# Side-chain swaps in an antibody Fv modeled against a RelE-family toxin

A phenylalanine projecting from a helix marks the chosen site on the target, a RelE-family toxin from a Capnocytophaga toxin-antitoxin system. In the starting model, both chains of an antibody Fv touched this ring. All structures and binding effects described here were computed, and none has been checked by experiment.

Target sequence: MKTKWTINAKLALFNTLDYWTERNDSETYSNKIIVETEKALKEIQENPYQKKYYSEKINLYLKIFFKGKFALYYRIIEEETTIWIIDFRSTKQKPLF

Starting Fv: VH: EVQLVESGGGLVQPGGSLRLSCAASEFSESYIVMSWVRQAPGKGLEWVSVIYYIILTFYADSVKGRFTISRDSSKNTLYLQMNSLRAEDTAVYYCARVKNKAVLAYWGQGTLVTVSS VL: DIQMTQPPSPLFASVGDRVTITCRASQSIGYSLAWYQQKPGKAPKLLIYKRSNLQSGVPSRFSGSGSETEFTLTISSLQPDDFATYYCQQTYTVPPTFGQGTKVEIK

The predicted pose of the binder on its target:
Amino acid sequence: MKTKWTINAKLALFNTLDYWTERNDSETYSNKIIVETEKALKEIQENPYQKKYYSEKINLYLKIFFKGKFALYYRIIEEETTIWIIDFRSTKQKPLF
Amino acid sequence: EVQLVESGGGLVQPGGSLRLSCAASEFSESYIVMSWVRQAPGKGLEWVSVIYYIILTFYADSVKGRFTISRDSSKNTLYLQMNSLRAEDTAVYYCARVKNKAVLAYWGQGTLVTVSS
Amino acid sequence: DIQMTQPPSPLFASVGDRVTITCRASQSIGYSLAWYQQKPGKAPKLLIYKRSNLQSGVPSRFSGSGSETEFTLTISSLQPDDFATYYCQQTYTVPPTFGQGTKVEIK
Repeated sequence: MKTKWTINAKLALFNTLDYWTERNDSETYSNKIIVETEKALKEIQENPYQKKYYSEKINLYLKIFFKGKFALYYRIIEEETTIWIIDFRSTKQKPLF
Repeated sequence: EVQLVESGGGLVQPGGSLRLSCAASEFSESYIVMSWVRQAPGKGLEWVSVIYYIILTFYADSVKGRFTISRDSSKNTLYLQMNSLRAEDTAVYYCARVKNKAVLAYWGQGTLVTVSS
Repeated sequence: DIQMTQPPSPLFASVGDRVTITCRASQSIGYSLAWYQQKPGKAPKLLIYKRSNLQSGVPSRFSGSGSETEFTLTISSLQPDDFATYYCQQTYTVPPTFGQGTKVEIK
């Protein structure tokens, strides 16, 4: 399955990277977030239909990664053979579910 | 420091395609964010695209849907696939390493793309 | 998109002059501004980022100031190597737009 990002999800990741780069006056942590996000996406592609972190109410899957610090929310569109990344959040933010 | 070398430029007819390459010795933590910028002859700089590792891409509106930024599986080479080329795409194309979200810290020497009948 | 405006080119100056180049943003960008130098036939070179941070290897005669919508690049004593075109760029949001450039020419 290929992955695609909604515009809102892209901006959420971009704003997270911006926040940490500005706060640290360094790109080092933001670059780690990027690398860990790719690892999480590969894990989602390998096992997309996990049930443990799934909300039937809003039809969303959740992947927590980078030592529990960040979350990807995704939806599977089987007709397109595509995993849509719907949101990216810090686990300090209010979860979608 | 890593040298950036662009290639793949040339003369192409309108509606044609080209694939630009940017070779770097390392796409490690230092070169994880890369960008393409272009400069039409005698004109200023125009940002084209950025890629965050291999997952997140942004495009200028003028190229969205026609150009695709990517990296290979080794992550040593950055690409710009340019389709449906127009005369206004004629420019020198630079690849650059990004720091501090959008700052272009290191630039290649550029490759010329000419779109002409 | 955030528009970046630089004064009309060229700007004429002599060796030893104090040169100022201004850049205006169409909306507030905080301190998120970079300056680049470009000589004919060469790639641009980063001079200053985040308004006032000098890139490694850039001479101390270059400095940046301003905030929000008004920014200035200053060359305290112009050297022969400084005759070039200077671009500002906002680094606040996507797309990270450039000014049209200001060419510094010999008087």

Numbering runs sequentially along each chain and follows no antibody scheme. Initially, the heavy-chain CDR-H2 loop covered a largely nonpolar surface including target L13, F14, I34 and L41. CDR-H3 and the light-chain CDR-L2 faced the acidic target residues D18, E22, D25 and E27. Each candidate was made from the running best and compared with it.

## 1. Heavy-chain L56→A

Heavy-chain L56→A was predicted to destabilize the complex and was dropped. The leucine had rested against target K10 and L13, whereas the alanine variant could not be placed reliably. A methyl group was probably too small to cover that surface.

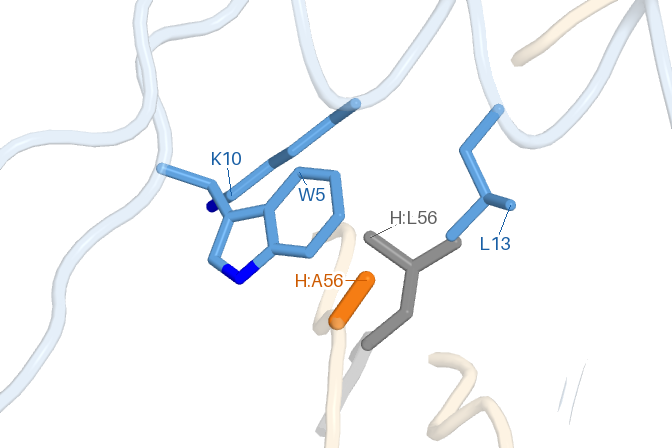
Heavy-chain L56→A near target W5, K10 and L13, with the old side chain gray, the new one orange and target residues blue. Dashes in these pictures mark polar contacts in a single prediction; some don't hold up in repeat predictions, and the text doesn't count them.

## 2. Heavy-chain E29→M

Heavy-chain E29→M reduced predicted binding, so the starting design stood. This CDR-H1 glutamate had only grazed target N31, and methionine found no lasting partner. The salt bridge from heavy-chain R97 to target E27 also disappeared, suggesting an indirect cost.

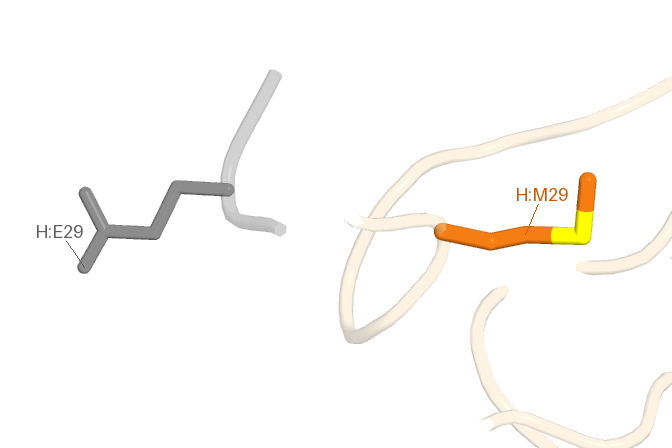
Heavy-chain E29→M, with the old binder laid onto the new pose and no target residue near enough to draw.

## 3. Heavy-chain L56→I

Heavy-chain L56→I was predicted to stabilize the complex and became the running best. Isoleucine kept the contacts with target K10 and L13 and reached W5 on a target strand, while heavy-chain I55 gained a backbone hydrogen bond to that tryptophan. Branching nearer the backbone may have seated the loop more snugly.

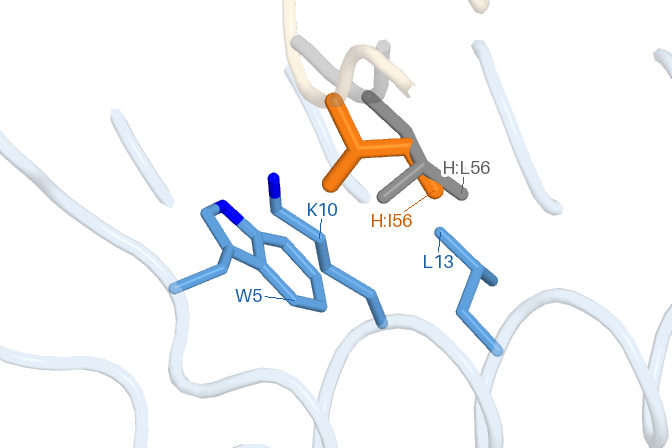
Heavy-chain L56→I beside target W5, K10 and L13.

## 4. Heavy-chain N100→L

Heavy-chain N100→L left predicted binding essentially unchanged and was not retained. Both CDR-H3 residues lay against target T21. The leucine variant also made a backbone hydrogen bond to target E27, an interaction that needs no particular side chain and brought no evident advantage.

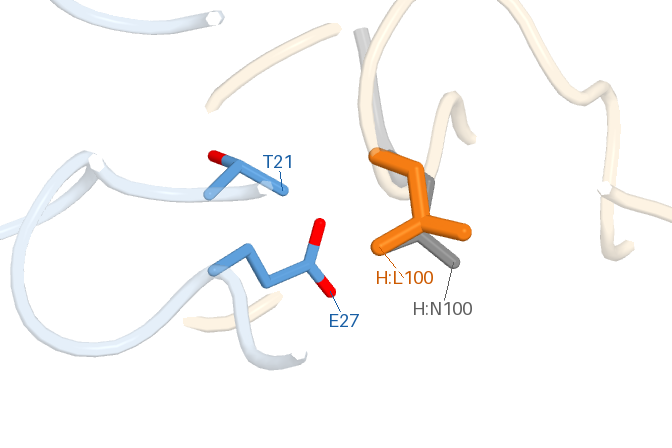
Heavy-chain N100→L with target T21 and E27.

## 5. Heavy-chain I56→Y

Heavy-chain I56→Y was expected to hurt binding severely, and isoleucine stayed. Its fit against target W5, K10 and L13 gave way to a complex with no dependable geometry. Taken with the alanine result, this suggested room for a medium aliphatic group but not a bulky ring.

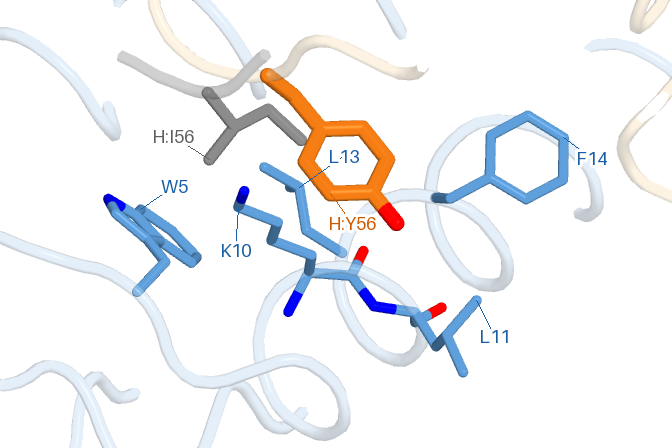
Heavy-chain I56→Y among target W5, K10, L11, L13 and F14.

## 6. Heavy-chain I32→L

Heavy-chain I32→L improved predicted binding and was carried forward. This CDR-H1 position met target N31 and I34 both before and after, so the contacts did not explain the gain. Leucine may simply have matched the shape of the helix more comfortably.

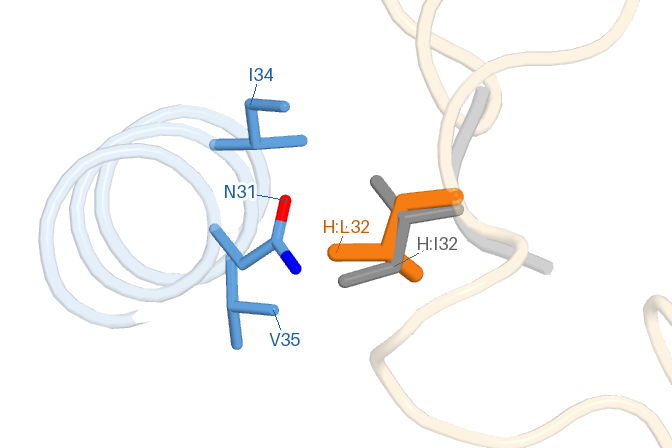
Heavy-chain I32→L beside target N31, I34 and V35.

## 7. Heavy-chain I54→N

Heavy-chain I54→N was expected to help and joined the running best. Isoleucine had leaned on target E38, while asparagine held no consistent contact in this model. Heavy-chain I55 gained packing against target I34, and heavy-chain E29 lost a backbone hydrogen bond to target N31. Removing a nonpolar group from beside a carboxylate may have been the benefit.

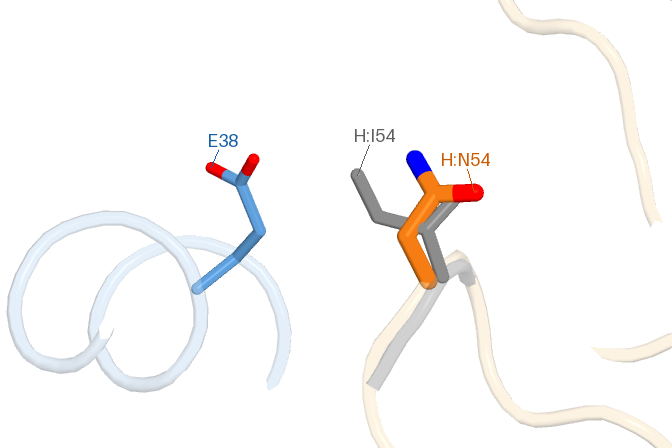
Heavy-chain I54→N next to target E38.

## 8. Heavy-chain Y53→R

With heavy-chain Y53→R, predicted binding was about the same, and tyrosine remained. Arginine preserved the packing against target I34 and E38 and added a salt bridge to the latter. The cost of desolvating the charges and ordering a flexible side chain may have offset their attraction.

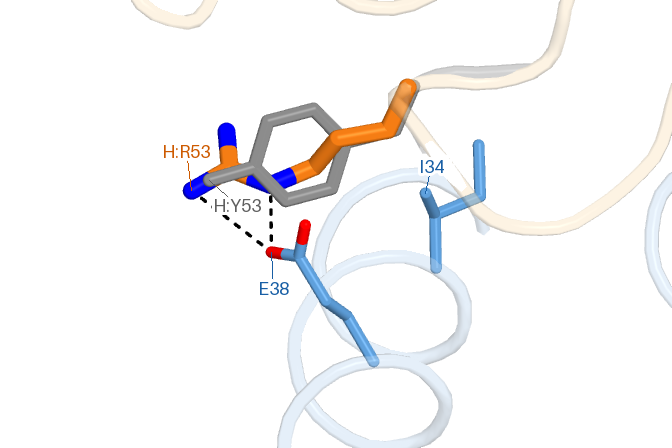
Heavy-chain Y53→R with target I34 and E38.

## 9. Heavy-chain I56→T/F58→G/K99→I

Heavy-chain I56→T/F58→G/K99→I was predicted to impair binding greatly and was discarded. Threonine still touched target W5 but released K10 and L13, and glycine gave up the phenyl ring's contacts with target K10, L11 and F14. Isoleucine settled against target E27, which lysine had only brushed.

Heavy-chain I55 also lost target L13, and heavy-chain K101 its salt bridge to target D18. Stripping nonpolar bulk from CDR-H2 was a likely cause, though no swap was isolated.

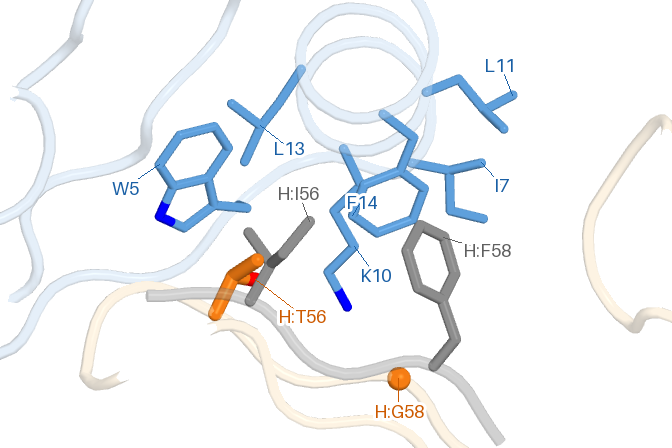
Heavy-chain I56→T/F58→G among target W5, I7, K10, L11, L13 and F14.

## 10. Heavy-chain Y53→F

Heavy-chain Y53→F made no appreciable difference to predicted binding and was set aside. Either ring lay against target I34 and E38, suggesting that the tyrosine hydroxyl contributed little.

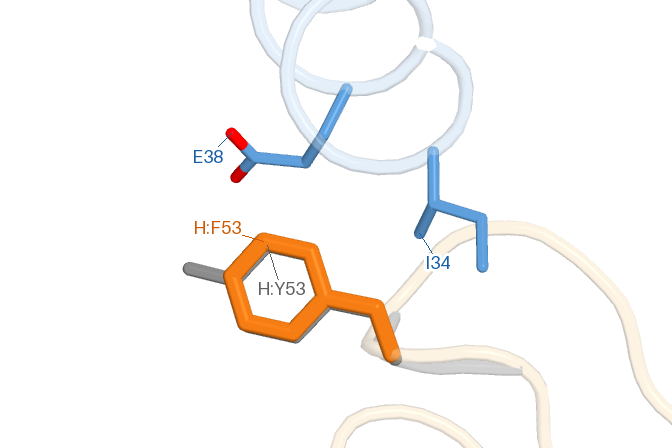
Heavy-chain Y53→F beside target I34 and E38.

## 11. Heavy-chain T57→G

Heavy-chain T57→G was predicted to be roughly neutral, so threonine stayed. The hydrogen bond to target K10 survived, as one made through the backbone can. Nearby, heavy-chain I55 traded its backbone bond to target W5 for packing on that residue and lost target L13. The threonine side chain appeared dispensable.

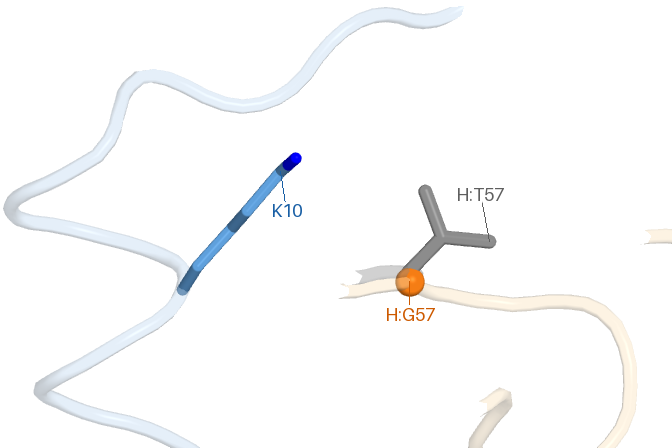
Heavy-chain T57→G next to target K10.

## 12. Heavy-chain I55→V with light-chain K50→D/T93→I

Heavy-chain I55→V with light-chain K50→D/T93→I was predicted to destabilize the complex and was rejected. Valine kept the backbone bond to target W5 and packed against W5 and E38, but lost L13, I34, T37 and L41. Light-chain I93 lacked threonine's glancing contact with target F14.

Light-chain D50 forfeited the salt bridges to target E22 and D25. Placing a negative charge near this acidic patch was a plausible liability, although it was not tested alone.

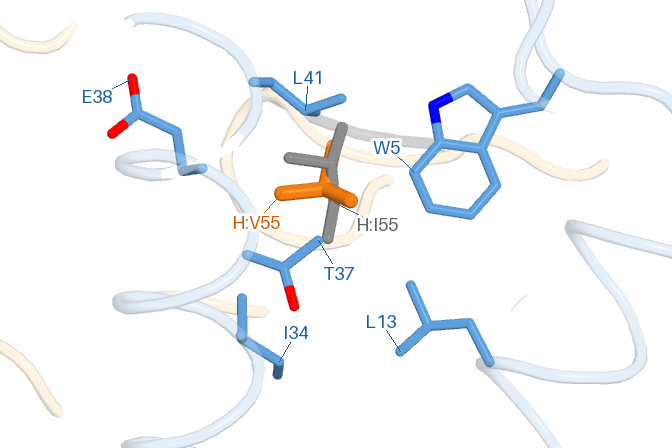
Heavy-chain I55→V among target W5, L13, I34, T37, E38 and L41.

## 13. Heavy-chain I55→V/K101→L

Heavy-chain I55→V/K101→L was predicted to improve binding and became the running best. Valine retained the backbone bond to target W5 and touched W5, I34, T37 and E38, relinquishing L13 and L41. Leucine surrendered lysine's salt bridge to target D18, stayed against F14 and D18, and reached L17. Heavy-chain Y52 lost target L17, while heavy-chain Y53 gained target V35.

Nonpolar coverage around target F14 and L17 may have outweighed the ion pair, but the swaps' contributions could not be separated. Valine was evidently tolerable here, which cast more suspicion on the preceding light-chain swaps.

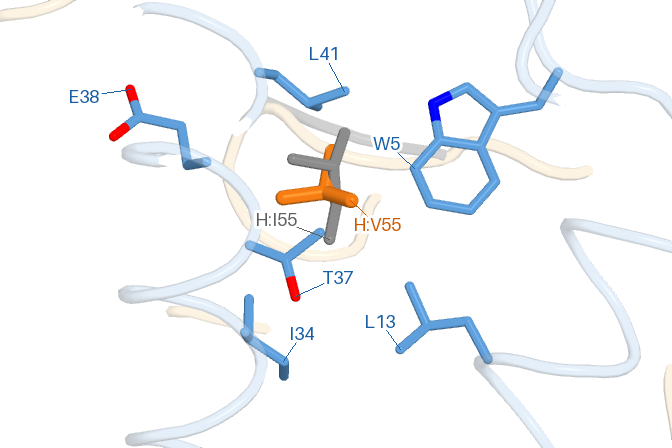
Heavy-chain I55→V with target W5, L13, I34, T37, E38 and L41.

## 14. Heavy-chain Y53→G/T57→D/K99→F

Heavy-chain Y53→G/T57→D/K99→F was predicted to stabilize the complex, and all three swaps were kept. Glycine only skimmed target I34 and E38, where tyrosine had covered both and V35. Aspartate added a salt bridge to the backbone bond with target K10, and phenylalanine lay against target E27, which lysine had scarcely reached.

Heavy-chain Y52, F58 and N100 gained contacts with target I34, F14 and T21, respectively. Charge pairing and closer seating may together have repaid the loss of the tyrosine ring.

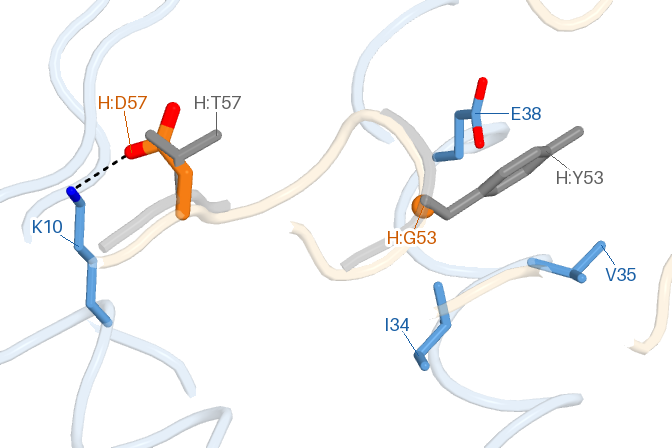
Heavy-chain Y53→G/T57→D near target K10, I34, V35 and E38.

## 15. Heavy-chain S30→T/I56→E

Heavy-chain S30→T/I56→E sharply reduced predicted binding and was abandoned. Neither serine nor threonine engaged the target consistently. Glutamate remained against target K10 and L13 but lost W5. Heavy-chain F58 also withdrew from target L11 and F14, and heavy-chain L101 from target T21. A charge in the aliphatic niche seemed the likelier cause, despite the nearby lysine.

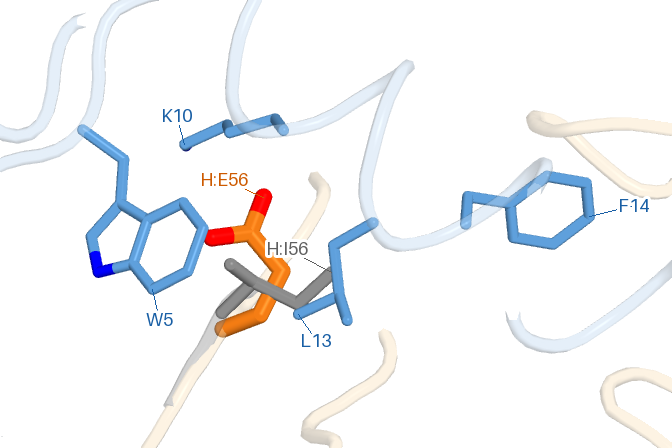
Heavy-chain I56→E among target W5, K10, L13 and F14.

## 16. Light-chain S32→R

Light-chain S32→R left predicted binding about level and was not adopted. The CDR-L1 serine had made marginal contact with target E22, whereas arginine formed salt bridges to D18 and E22. However, light-chain K50 lost its own bridge to target E22, and heavy-chain L101 lost target T21, so gains and losses may have canceled.

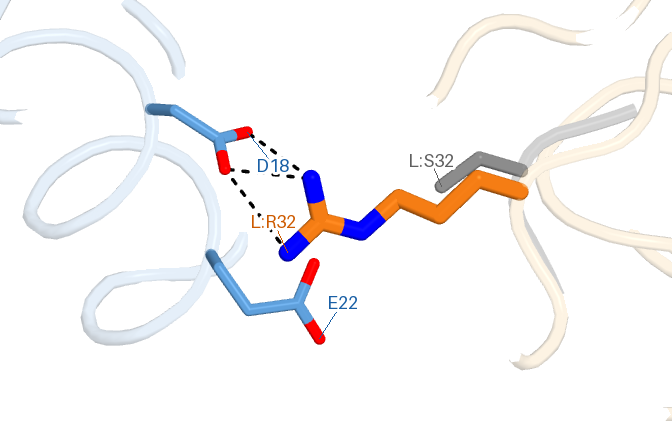
Light-chain S32→R with target D18 and E22.

## 17. Heavy-chain S30→T/F58→Y/F99→N

Heavy-chain S30→T/F58→Y/F99→N was expected to hurt, leaving the running best in place. Position 30 again had no stable partner. Tyrosine hydrogen-bonded to the backbone of target K10 and still met K10 and F14, but no longer L11. Asparagine, like phenylalanine, rested on target E27.

Heavy-chain R97 lost its salt bridge to target E27, and heavy-chain N100 and L101 both left target T21. A loosened CDR-H3 or the altered ring could have been responsible.

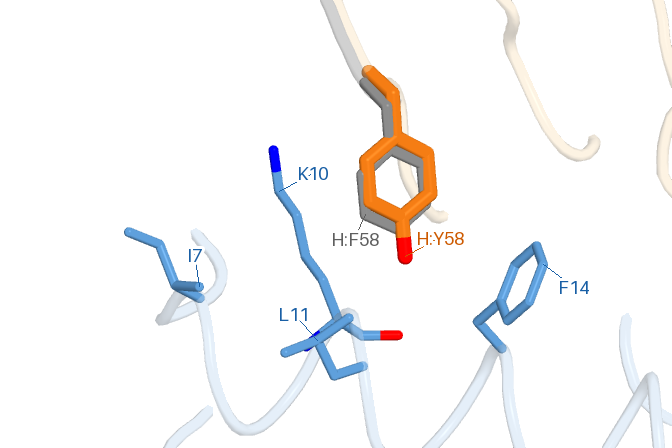
Heavy-chain F58→Y near target I7, K10, L11 and F14.

## 18. Heavy-chain N100→L with light-chain V94→A/P95→Y

After heavy-chain N100→L with light-chain V94→A/P95→Y, predicted binding was effectively unchanged, and the candidate was not kept. Leucine preserved the contact with target T21 and the backbone bond to E27, adding S26. Alanine touched target F14 as valine had, and tyrosine just reached target I7, where proline had lacked a regular contact. These additions were probably too peripheral to matter.

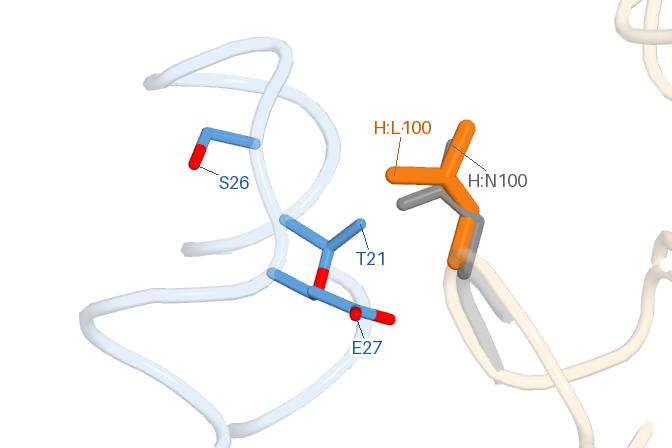
Heavy-chain N100→L beside target T21, S26 and E27.

## The final design and what the target favors

Candidate 14 was the overall best, with predicted binding far better than at the start and a confidently modeled interface. It carried heavy-chain I32→L/Y53→G/I54→N/I55→V/L56→I/T57→D/K99→F/K101→L and the original light chain.

Final Fv: VH: EVQLVESGGGLVQPGGSLRLSCAASEFSESYLVMSWVRQAPGKGLEWVSVIYGNVIDFYADSVKGRFTISRDSSKNTLYLQMNSLRAEDTAVYYCARVFNLAVLAYWGQGTLVTVSS VL: DIQMTQPPSPLFASVGDRVTITCRASQSIGYSLAWYQQKPGKAPKLLIYKRSNLQSGVPSRFSGSGSETEFTLTISSLQPDDFATYYCQQTYTVPPTFGQGTKVEIK

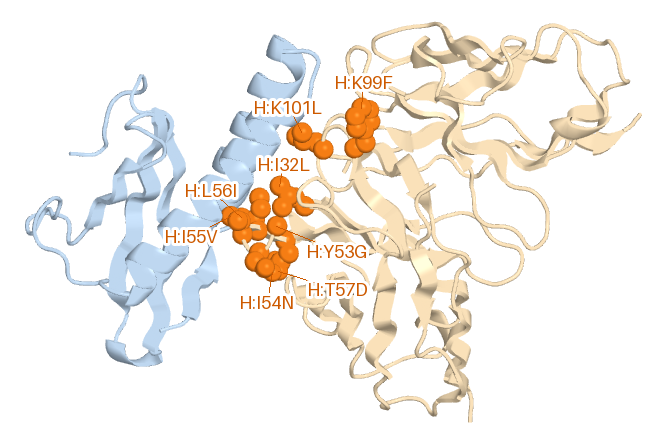
The whole final complex, with the target pale blue, the binder pale orange and side chains that differ from the start as orange spheres.

The predictions favored a nonpolar CDR-H2 core, with heavy-chain I56 against target W5, K10 and L13, and heavy-chain V55 bonded through the backbone to target W5. Heavy-chain Y52, F58 and L101 and light-chain V94 surrounded target F14, while heavy-chain L32 covered target N31, I34 and V35.

Polar partners lined the rim. In the final model, heavy-chain N54 hydrogen-bonded to target E38, heavy-chain D57 paired with target K10, and light-chain K50 with target E22 and D25. Target E27 met the charge of heavy-chain R97, the ring of F99 and the backbone of N100. Support for heavy-chain G53, V55, D57, F99 and L101 came only from combined swaps.

The models argued against tiny, bulky or charged residues at heavy-chain position 56 and against methionine at heavy-chain position 29. Less directly, they disfavored removing the heavy-chain F58 ring or reversing the charge of light-chain K50. Adding a salt bridge through arginine alone brought no predicted gain, whereas well-shaped aliphatic side chains at heavy-chain positions 32 and 56 did.